# A minibinder against a thioredoxin-domain-containing protein from Pleosporomycetidae

Target sequence: MVTEISAQSEFQTLLNDHTYLVADFFATWCPPCKAIAPLYEQLSKANSAPGKVTFTKINIDEVPELTAQFQISAIPTFLIFKNGKQIEEIRSANAPALKKNVENIAAEVKGGGAQEQEEEKKKLEFEEDF

Starting binder: GGDAFDEIEEFFETAKEIFEVMRELNDDLDEDDLEDIAEDLAESYYDFIRALADDDDDDDDDDLIEDFIEAFADYLLNN

Co-folded model of the target and the binder:
Amino acid sequence: MVTEISAQSEFQTLLNDHTYLVADFFATWCPPCKAIAPLYEQLSKANSAPGKVTFTKINIDEVPELTAQFQISAIPTFLIFKNGKQIEEIRSANAPALKKNVENIAAEVKGGGAQEQEEEKKKLEFEEDF
Amino acid sequence: GGDAFDEIEEFFETAKEIFEVMRELNDDLDEDDLEDIAEDLAESYYDFIRALADDDDDDDDDDLIEDFIEAFADYLLNN
């Protein structure tokens, strides 16, 4: 599920509360923004994880302070944050790049989470040290 | 400027890439669902295509634009 940001403080709260944040900077008059939105929604439904991964969107006409803060010069632009730090920028409706970056996030969350779950499961079952 | 052909080419490439990614993520969709995705995708570019039609009179070009949108959706589905 994609959260539409209405204020900078809301963005900062979500950034603090999730390991990964993906941000879609868009405008309602932007054809490529409209074209890629269903894909972004689908990726968010498949990959959102409370406290770990959140997907957001920012209307540049409604929240210009975030647009200025991140110096958005083209739309759509997708920014990806890890632990509050920007780690990726995708300028344009680049669907393959968006999918690949979200898959990388999912793999890190699943790999780290699976590894943590596997270690706890091994401890609980007391089958052997892991 | 006058680089409408470059914008058209970029438009087709972008739409096709989006459609291909959505098809990959939804490999169990039937033909009707793929048609809906292709039509929605093509329709998202309606205003862009309308501007390329080079006519500010709203009514005369709408039928042509709808025909183009349908052809574009067919292109996405078959290519």
């Amino acid at each position: 599920m994609v959260t539409e940001i209405s204020a900078q403080s809301e963005f900062q709260t979500l950034l603090n509360d999730h390991t990964y944040l993906v941000a879609d900077f868009f405008a309602t008059w932007c054809p490529p923004c409209k074209a890629i939105a269903p894909l972004y929604e689908q990726l968010s439904k498949a990959n959102s994880a409370p406290g770990k991964v959140t997907f957001t969107k920012i209307n540049i006409d409604e929240v210009p302070e975030l647009t200025a803060q991140f110096q958005i010069s083209a739309i759509p632009t997708f920014l990806i944050f890890k632990n509050g730090k920007q780690i990726e920028e995708i300028r344009s409706a680049n669907a393959p790049a968006l999918k690949k970056n979200v898959e990388n996030i999912a793999a890190e969350v699943k790999g780290g989470g699976a590894q943590e779950q596997e270690e706890e499961k091994k401890k609980l079952e007391f089958e052997e040290d892991f | 400027g006058g680089d409408a052909f470059d914008e058209i080419e970029e438009f087709f490439e972008t739409a096709k890439e989006i459609f291909e990614v959505m098809r990959e993520l939804n490999d169990d969709l039937d033909e009707d669902d793929l048609e809906d995705i292709a039509e929605d995708l093509a329709e998202s570019y309606y205003d862009f295509i309308r501007a390329l039609a080079d006519d500010d009179d709203d009514d005369d070009d709408d039928d042509l634009i709808e025909d183009f949108i349908e052809a574009f959706a067919d292109y996405l589905l078959n290519n």

All structures and effects described here are computed predictions, not measurements.

## Round 1

Val21Met, Asn26Gln and Leu41Met are made together. The binder's Val21, in helix 1, rests against target Leu39, Ala95, Pro96 and Lys99; loop residue Asn26 hydrogen-bonds to target Gln42; and Leu41, in helix 2, touches target Ala35. Swapped into the parent, the best design so far, these substitutions severely impair predicted binding. No reliable pose emerges, perhaps because longer side chains crowd a close fit.

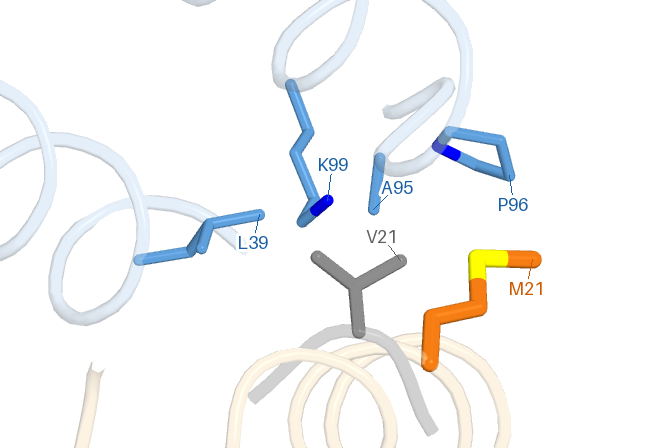
Val21Met near target Leu39, Ala95, Pro96 and Lys99, with the old side chain gray, the new one orange and target residues blue. Here and below, any dashes link polar atoms that lie close in one sampled model; the text follows the consensus of the predictions, so the two can differ.

## Round 2

Ile18Val, Met22Leu and Asp47Glu alter contacts with target Ala35, Ile36 and Ala95 (Ile18), Pro38 and Leu39 (Met22), and Lys34 (Asp47's salt bridge). The variant is predicted to associate about as readily as the parent, which stays. Val18 retains only target Ile36, Leu22 meets Leu39 and Gln42, and Glu47 loses the bridge. New packing by binder Phe11 on target Pro31, Lys34 and Ala35 may offset the losses.

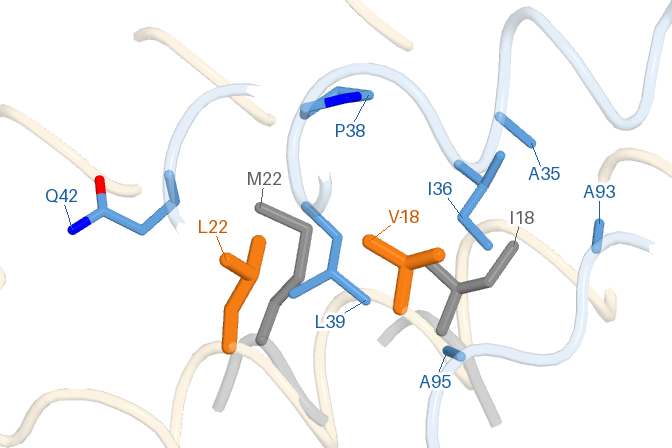
Ile18Val and Met22Leu near target Ala35, Ile36, Leu39 and Gln42.

## Round 3

Met22Ile, Glu24Trp and Leu25Val all fall in helix 1. Met22 covers target Pro38 and Leu39, Glu24 pairs with Lys99, and Leu25 touches Gln42, Leu43 and Lys99. The variant is expected to bind far worse and has no dependable pose. Tryptophan cannot form the salt bridge and valine shortens the reach; either could contribute.

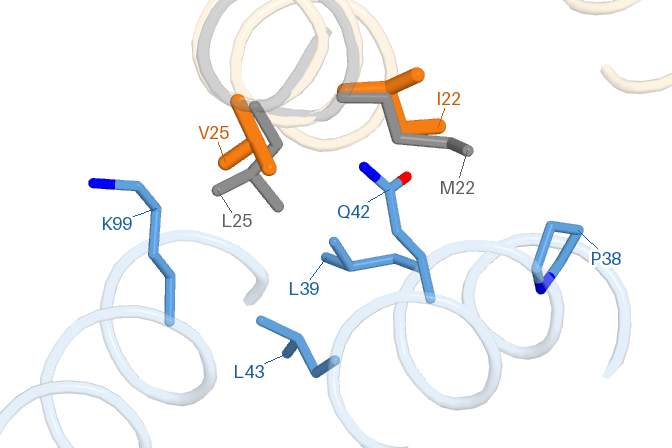
Leu25Val and Met22Ile overlaid on the parent's pose, near target Leu39, Gln42 and Lys99.

## Round 4

Met22Leu returns with Asn26Tyr, changing the residues that meet target Pro38 and Leu39, and Gln42, respectively. Adding the pair should, by prediction, make binding much weaker. The binder's placement becomes uncertain. Since Leu22 is tolerated in round 2, suspicion falls on tyrosine, a bulky substitute for a short hydrogen-bonding amide.

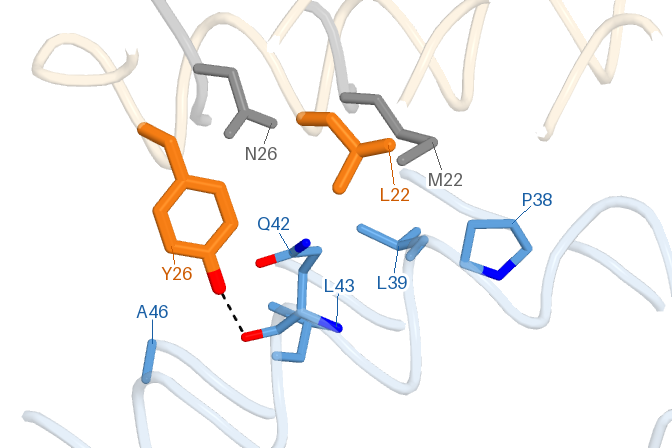
Met22Leu and Asn26Tyr near target Pro38, Leu39 and Gln42.

## Round 5

Glu24Ala, Leu25Phe and Tyr45Lys replace the bridge to target Lys99, the leucine beside it, and a helix 2 ring touching target Ala35. Together they greatly impair modelled binding. With no settled pose, the lost acid, the larger residue 25 and the new charge near a nonpolar patch all remain possible causes.

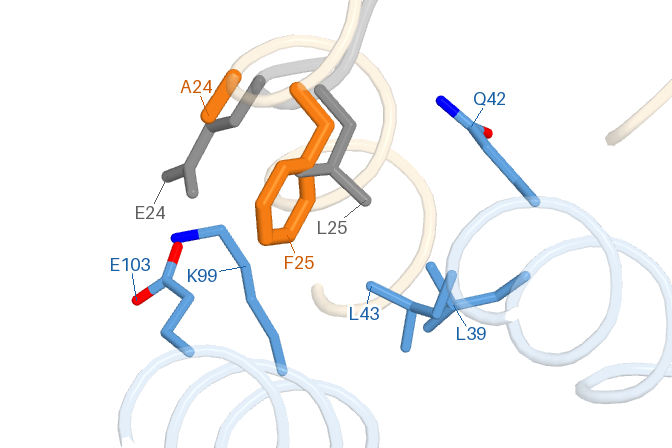
Leu25Phe and Glu24Ala overlaid on the parent's pose, near target Leu43 and Lys99.

## Round 6

Leu29Met in the binder's loop accompanies Asp40Phe and Ser44Gln in helix 2. Only Ser44 has steady contacts beforehand, with target Lys34 and Ala35. The variant is predicted to associate more readily and becomes the parent.

Phe40 lies on target Lys34, Ala35 and Pro38, Gln44 touches Ala35, and Met29 makes no lasting contact. Binder Phe11 gains target Pro31, Pro32 and Ala35, while binder Tyr45 loses Ala35. Aromatic rings suit proline and the hydrocarbon stem of lysine, so added nonpolar burial is a plausible cause, though no substitution is isolated.

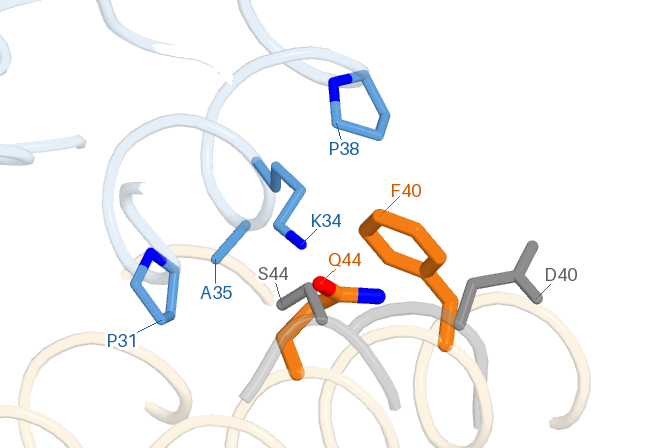
Ser44Gln and Asp40Phe near target Pro31, Lys34, Ala35 and Pro38.

## Round 7

Glu24Met, Gln44Leu and Phe48Leu change the binder's partners for target Lys99, Ala35 and Pro31, respectively. The variant is expected to bind far worse, without a credible pose. Hydrophobicity alone seems insufficient: these substitutions sacrifice a charge, an amide and a flat ring against proline.

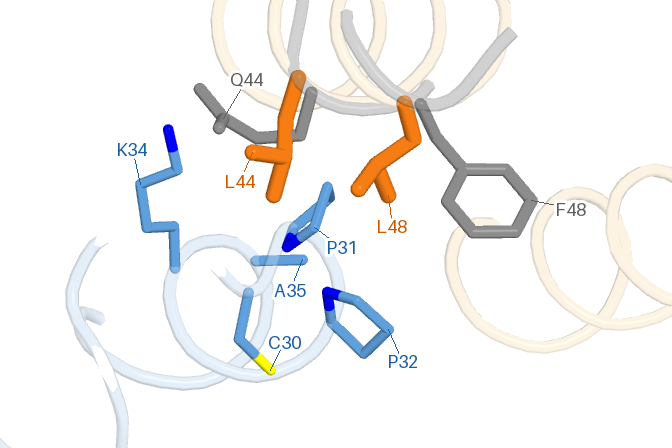
Gln44Leu and Phe48Leu overlaid on the parent's pose, near target Pro31, Lys34 and Ala35.

## Round 8

Ile18Phe and Val21Met enlarge neighboring helix 1 residues that share target Ala95 and reach Ile36 and Leu39, respectively. Adding them should make predicted binding much weaker. No clear pose remains. Met21 also appears in round 1, suggesting that this patch has little spare room.

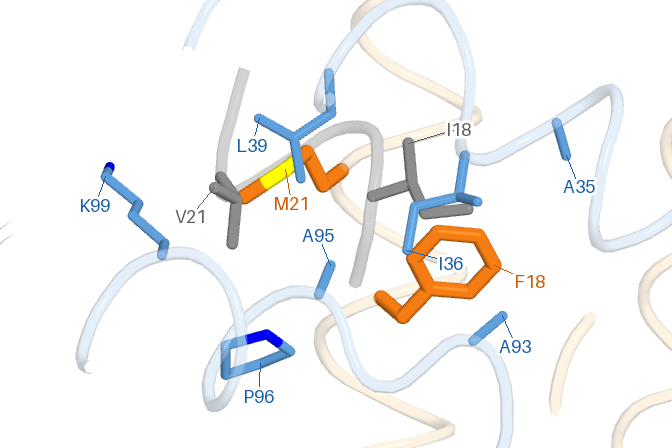
Ile18Phe and Val21Met near target Ile36, Leu39, Ala95 and Pro96.

## Round 9

Thr14Gln and Met22Thr alter helix 1, where Thr14 touches target Ala93 and Met22 covers Pro38 and Leu39. The pair boosts predicted binding and is carried forward. Gln14 keeps target Ala93, Thr22 only grazes Leu39, and binder Gln44 gains target Pro31. The binder may seat differently, but the contacts do not clearly explain the gain.

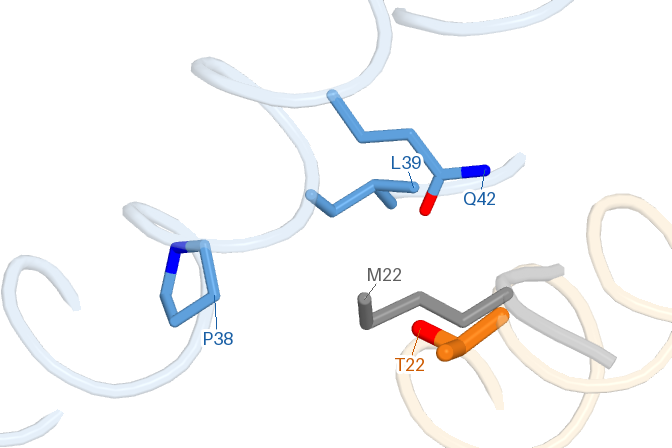
Met22Thr near target Pro38, Leu39 and Gln42.

## Round 10

Thr22Leu, Leu25Val and Gln44Lys come next. In this parent, Thr22 skims target Leu39, Leu25 rests on Lys99, and Gln44 spans Pro31, Lys34 and Ala35. Predicted association is far poorer, and the pose is unresolved. Lys44 could repel target Lys34, while Val25 may fall short of its partner.

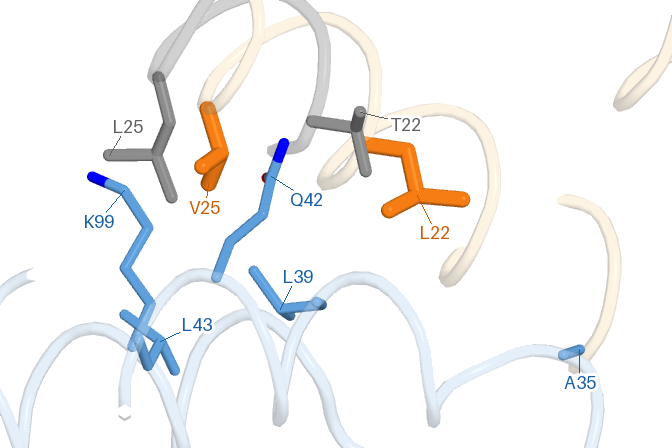
Leu25Val and Thr22Leu near target Leu39, Gln42 and Lys99.

## Round 11

Phe11Leu removes the ring on target Pro31, Pro32 and Ala35, while Glu24Gln and Leu25Ile alter the partners of target Lys99. The variant is expected to bind far worse and finds no reliable pose. Though conservative in appearance, these substitutions may weaken both ends of helix 1's footprint at once.

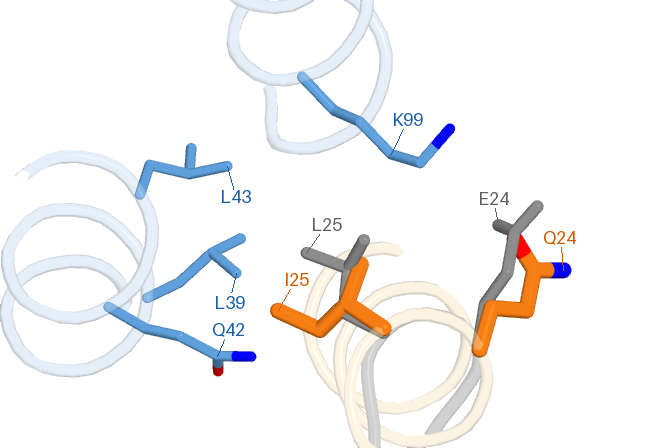
Leu25Ile and Glu24Gln overlaid on the parent's pose, near target Leu39 and Lys99.

## Round 12

Asp6Ala, at a position without steady target contact, joins Leu25Ile beside target Lys99 and Gln44Glu over Pro31, Lys34 and Ala35. Adding them should make modelled binding weaker. Ala6 stays uninvolved, and Ile25 touches target Leu39 and Lys99. Glu44 forms a salt bridge with target Lys34 but gives up Pro31 and Ala35. An exposed ion pair may be poor compensation for that packing.

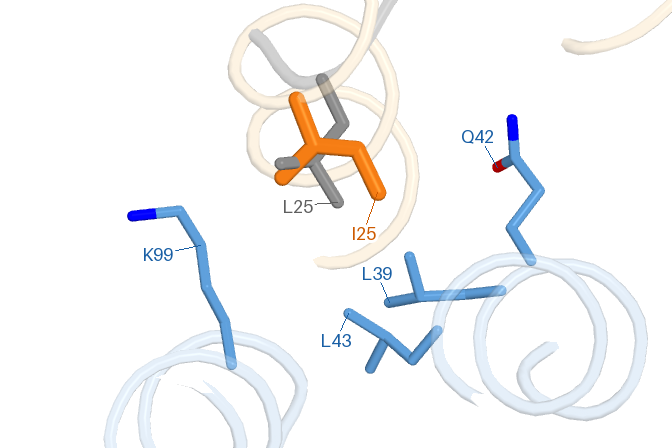
Leu25Ile near target Leu39, Gln42, Leu43 and Lys99.

## Round 13

Val21Pro, Leu25Trp and Leu41Lys replace nonpolar residues facing target Leu39 and Ala95, Lys99, and Ala35, respectively. They sharply impair predicted binding, leaving no trustworthy pose. Proline can disrupt a helix, tryptophan demands space, and lysine is costly to bury.

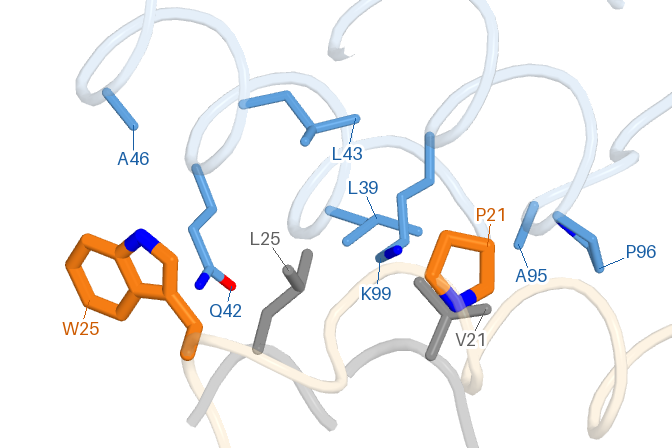
Leu25Trp and Val21Pro overlaid on the parent's pose, near target Leu39, Pro96 and Lys99.

## Round 14

Phe11Leu, Ile18Val and Leu25Phe run along helix 1, whose original residues meet target Pro31 and Pro32, Ala35 and Ile36, and Lys99. The variant is predicted to associate far less readily, with no definite pose. Val18 is tolerated in round 2, where Phe11 moves into contact, so losing that ring or enlarging residue 25 seems the likelier cause.

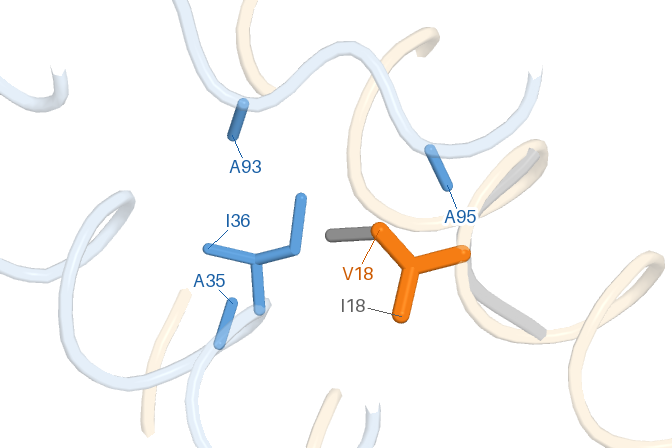
Ile18Val overlaid on the parent's pose, near target Ala35, Ile36, Ala93 and Ala95.

## Round 15

Ala15Val in helix 1, Asp30Ser in the loop and Ala51Gln in helix 2 change residues with no steady target contact. The variant is expected to bind better and becomes the parent. Gln51 hydrogen-bonds to the backbone of target Trp29 and rests on Pro31, while Val15 and Ser30 remain uninvolved. The amide's longer reach is the most visible explanation, although the other substitutions may contribute.

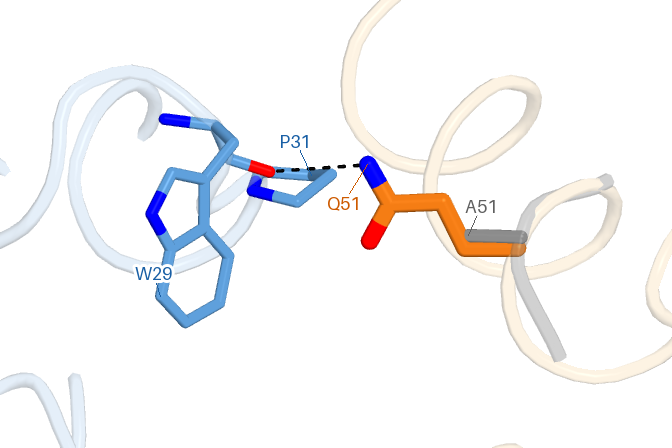
Ala51Gln near target Trp29 and Pro31.

## Round 16

Thr22Met reverts the residue brushing target Leu39, and Tyr46Trp changes a helix 2 position outside the interface. Adding them should leave predicted binding about the same, and the parent stays. Met22 regains target Pro38 and Leu39, while Trp46 makes no steady contact. Extra packing at binder position 22 apparently adds little.

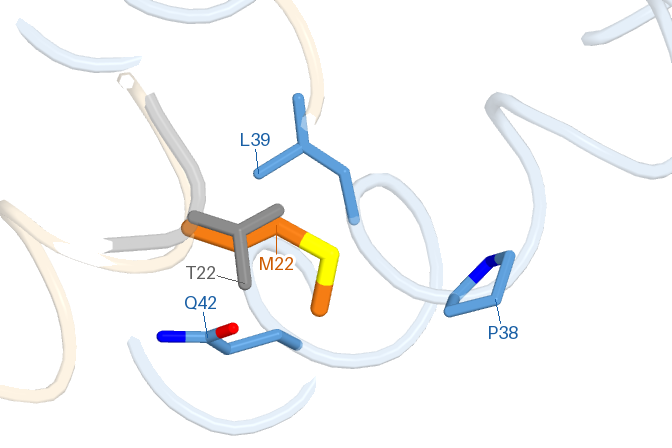
Thr22Met near target Pro38, Leu39 and Gln42.

## Round 17

Asp33Glu in helix 2 and Asp56Gln in a loop replace binder residues without lasting target contacts. They barely alter modelled binding and are not kept. Neither new side chain engages the target, which probably explains the indifference.

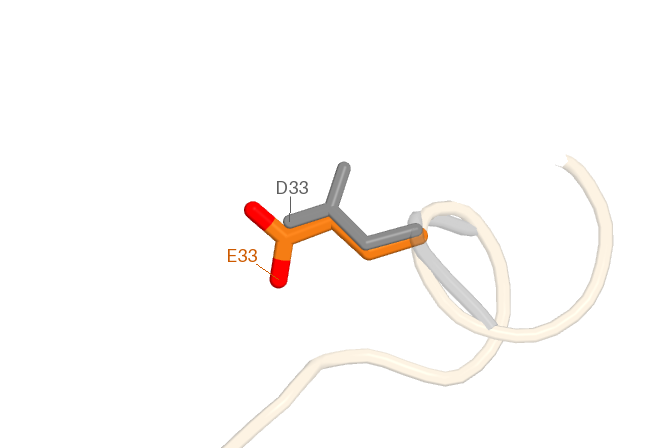
Asp33Glu, with no target residue close enough to draw.

## Round 18

Thr22Met and Leu25Val, facing target Leu39 and Lys99, join Asp27Pro at a loop position with no steady contact. Predicted association is far poorer, without a convincing pose. Met22 is tolerated in round 16, which points toward the shorter Val25 or a proline constraining the loop beside binder Asn26.

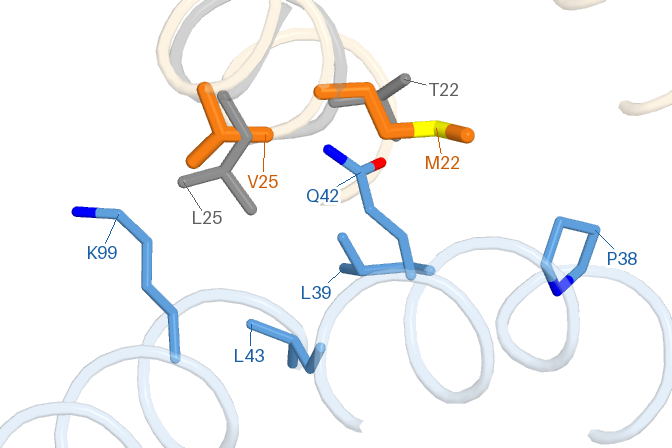
Thr22Met and Leu25Val overlaid on the parent's pose, near target Leu39, Gln42 and Lys99.

## Round 19

Glu24His, Gln44Trp and Asp47Asn are combined. Glu24 now only brushes target Lys99, Gln44 spans Pro31, Lys34 and Ala35, and Asp47 touches Pro31. The variant is expected to bind far worse and lacks a reliable pose. Tryptophan may crowd the interface, and removing acids may weaken attraction to the target's lysines.

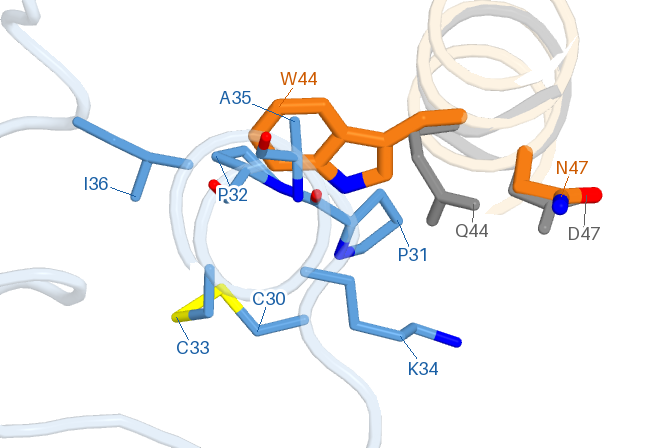
Gln44Trp and Asp47Asn overlaid on the parent's pose, near target Pro31, Lys34 and Ala35.

## The resulting design

The best design comes from round 15 and carries the substitutions of rounds 6, 9 and 15. Its interface is modelled with confidence, and it is predicted to bind far better than the starting binder.

Final binder: GGDAFDEIEEFFEQVKEIFEVTRELNDDMSEDDLEDIAEFLAEQYYDFIRQLADDDDDDDDDDLIEDFIEAFADYLLNN

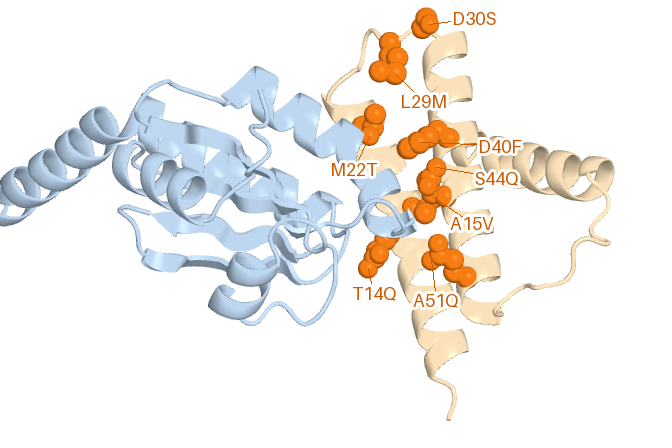
The whole final complex, with the target pale blue, the binder pale orange and side chains that differ from the start as orange spheres.

## What the target asks of a binder

The predictions favor aromatic cover for the target's prolines: binder Phe11 and Phe48 on Pro31 and Pro32, and Phe40 on Pro38, Lys34 and Ala35. They favor aliphatic residues of moderate size over the adjoining surface: binder Ile18 against target Ala35, Ile36 and Ala95, Val21 against Leu39, Ala95, Pro96 and Lys99, Leu41 against Ala35, and Leu25 against Lys99.

Around these, the favored side chains are amides. Binder Asn26 hydrogen-bonds to target Gln42 and binder Gln51 to the Trp29 backbone, while binder Gln44 lies across target Pro31, Lys34 and Ala35 and binder Gln14 touches Ala93. Binder position 22 accepts threonine, methionine or leucine in at least some settings.

The predictions argue against enlarging binder Val21 or Asn26, trading the interface phenylalanines for leucine, and putting lysine near target Ala35. Every variant that replaces binder Glu24, Leu25 or Gln44 also fares worse, even though Glu24 ends with only marginal contact. Because substitutions always come in groups, these preferences are inferences from recurring patterns.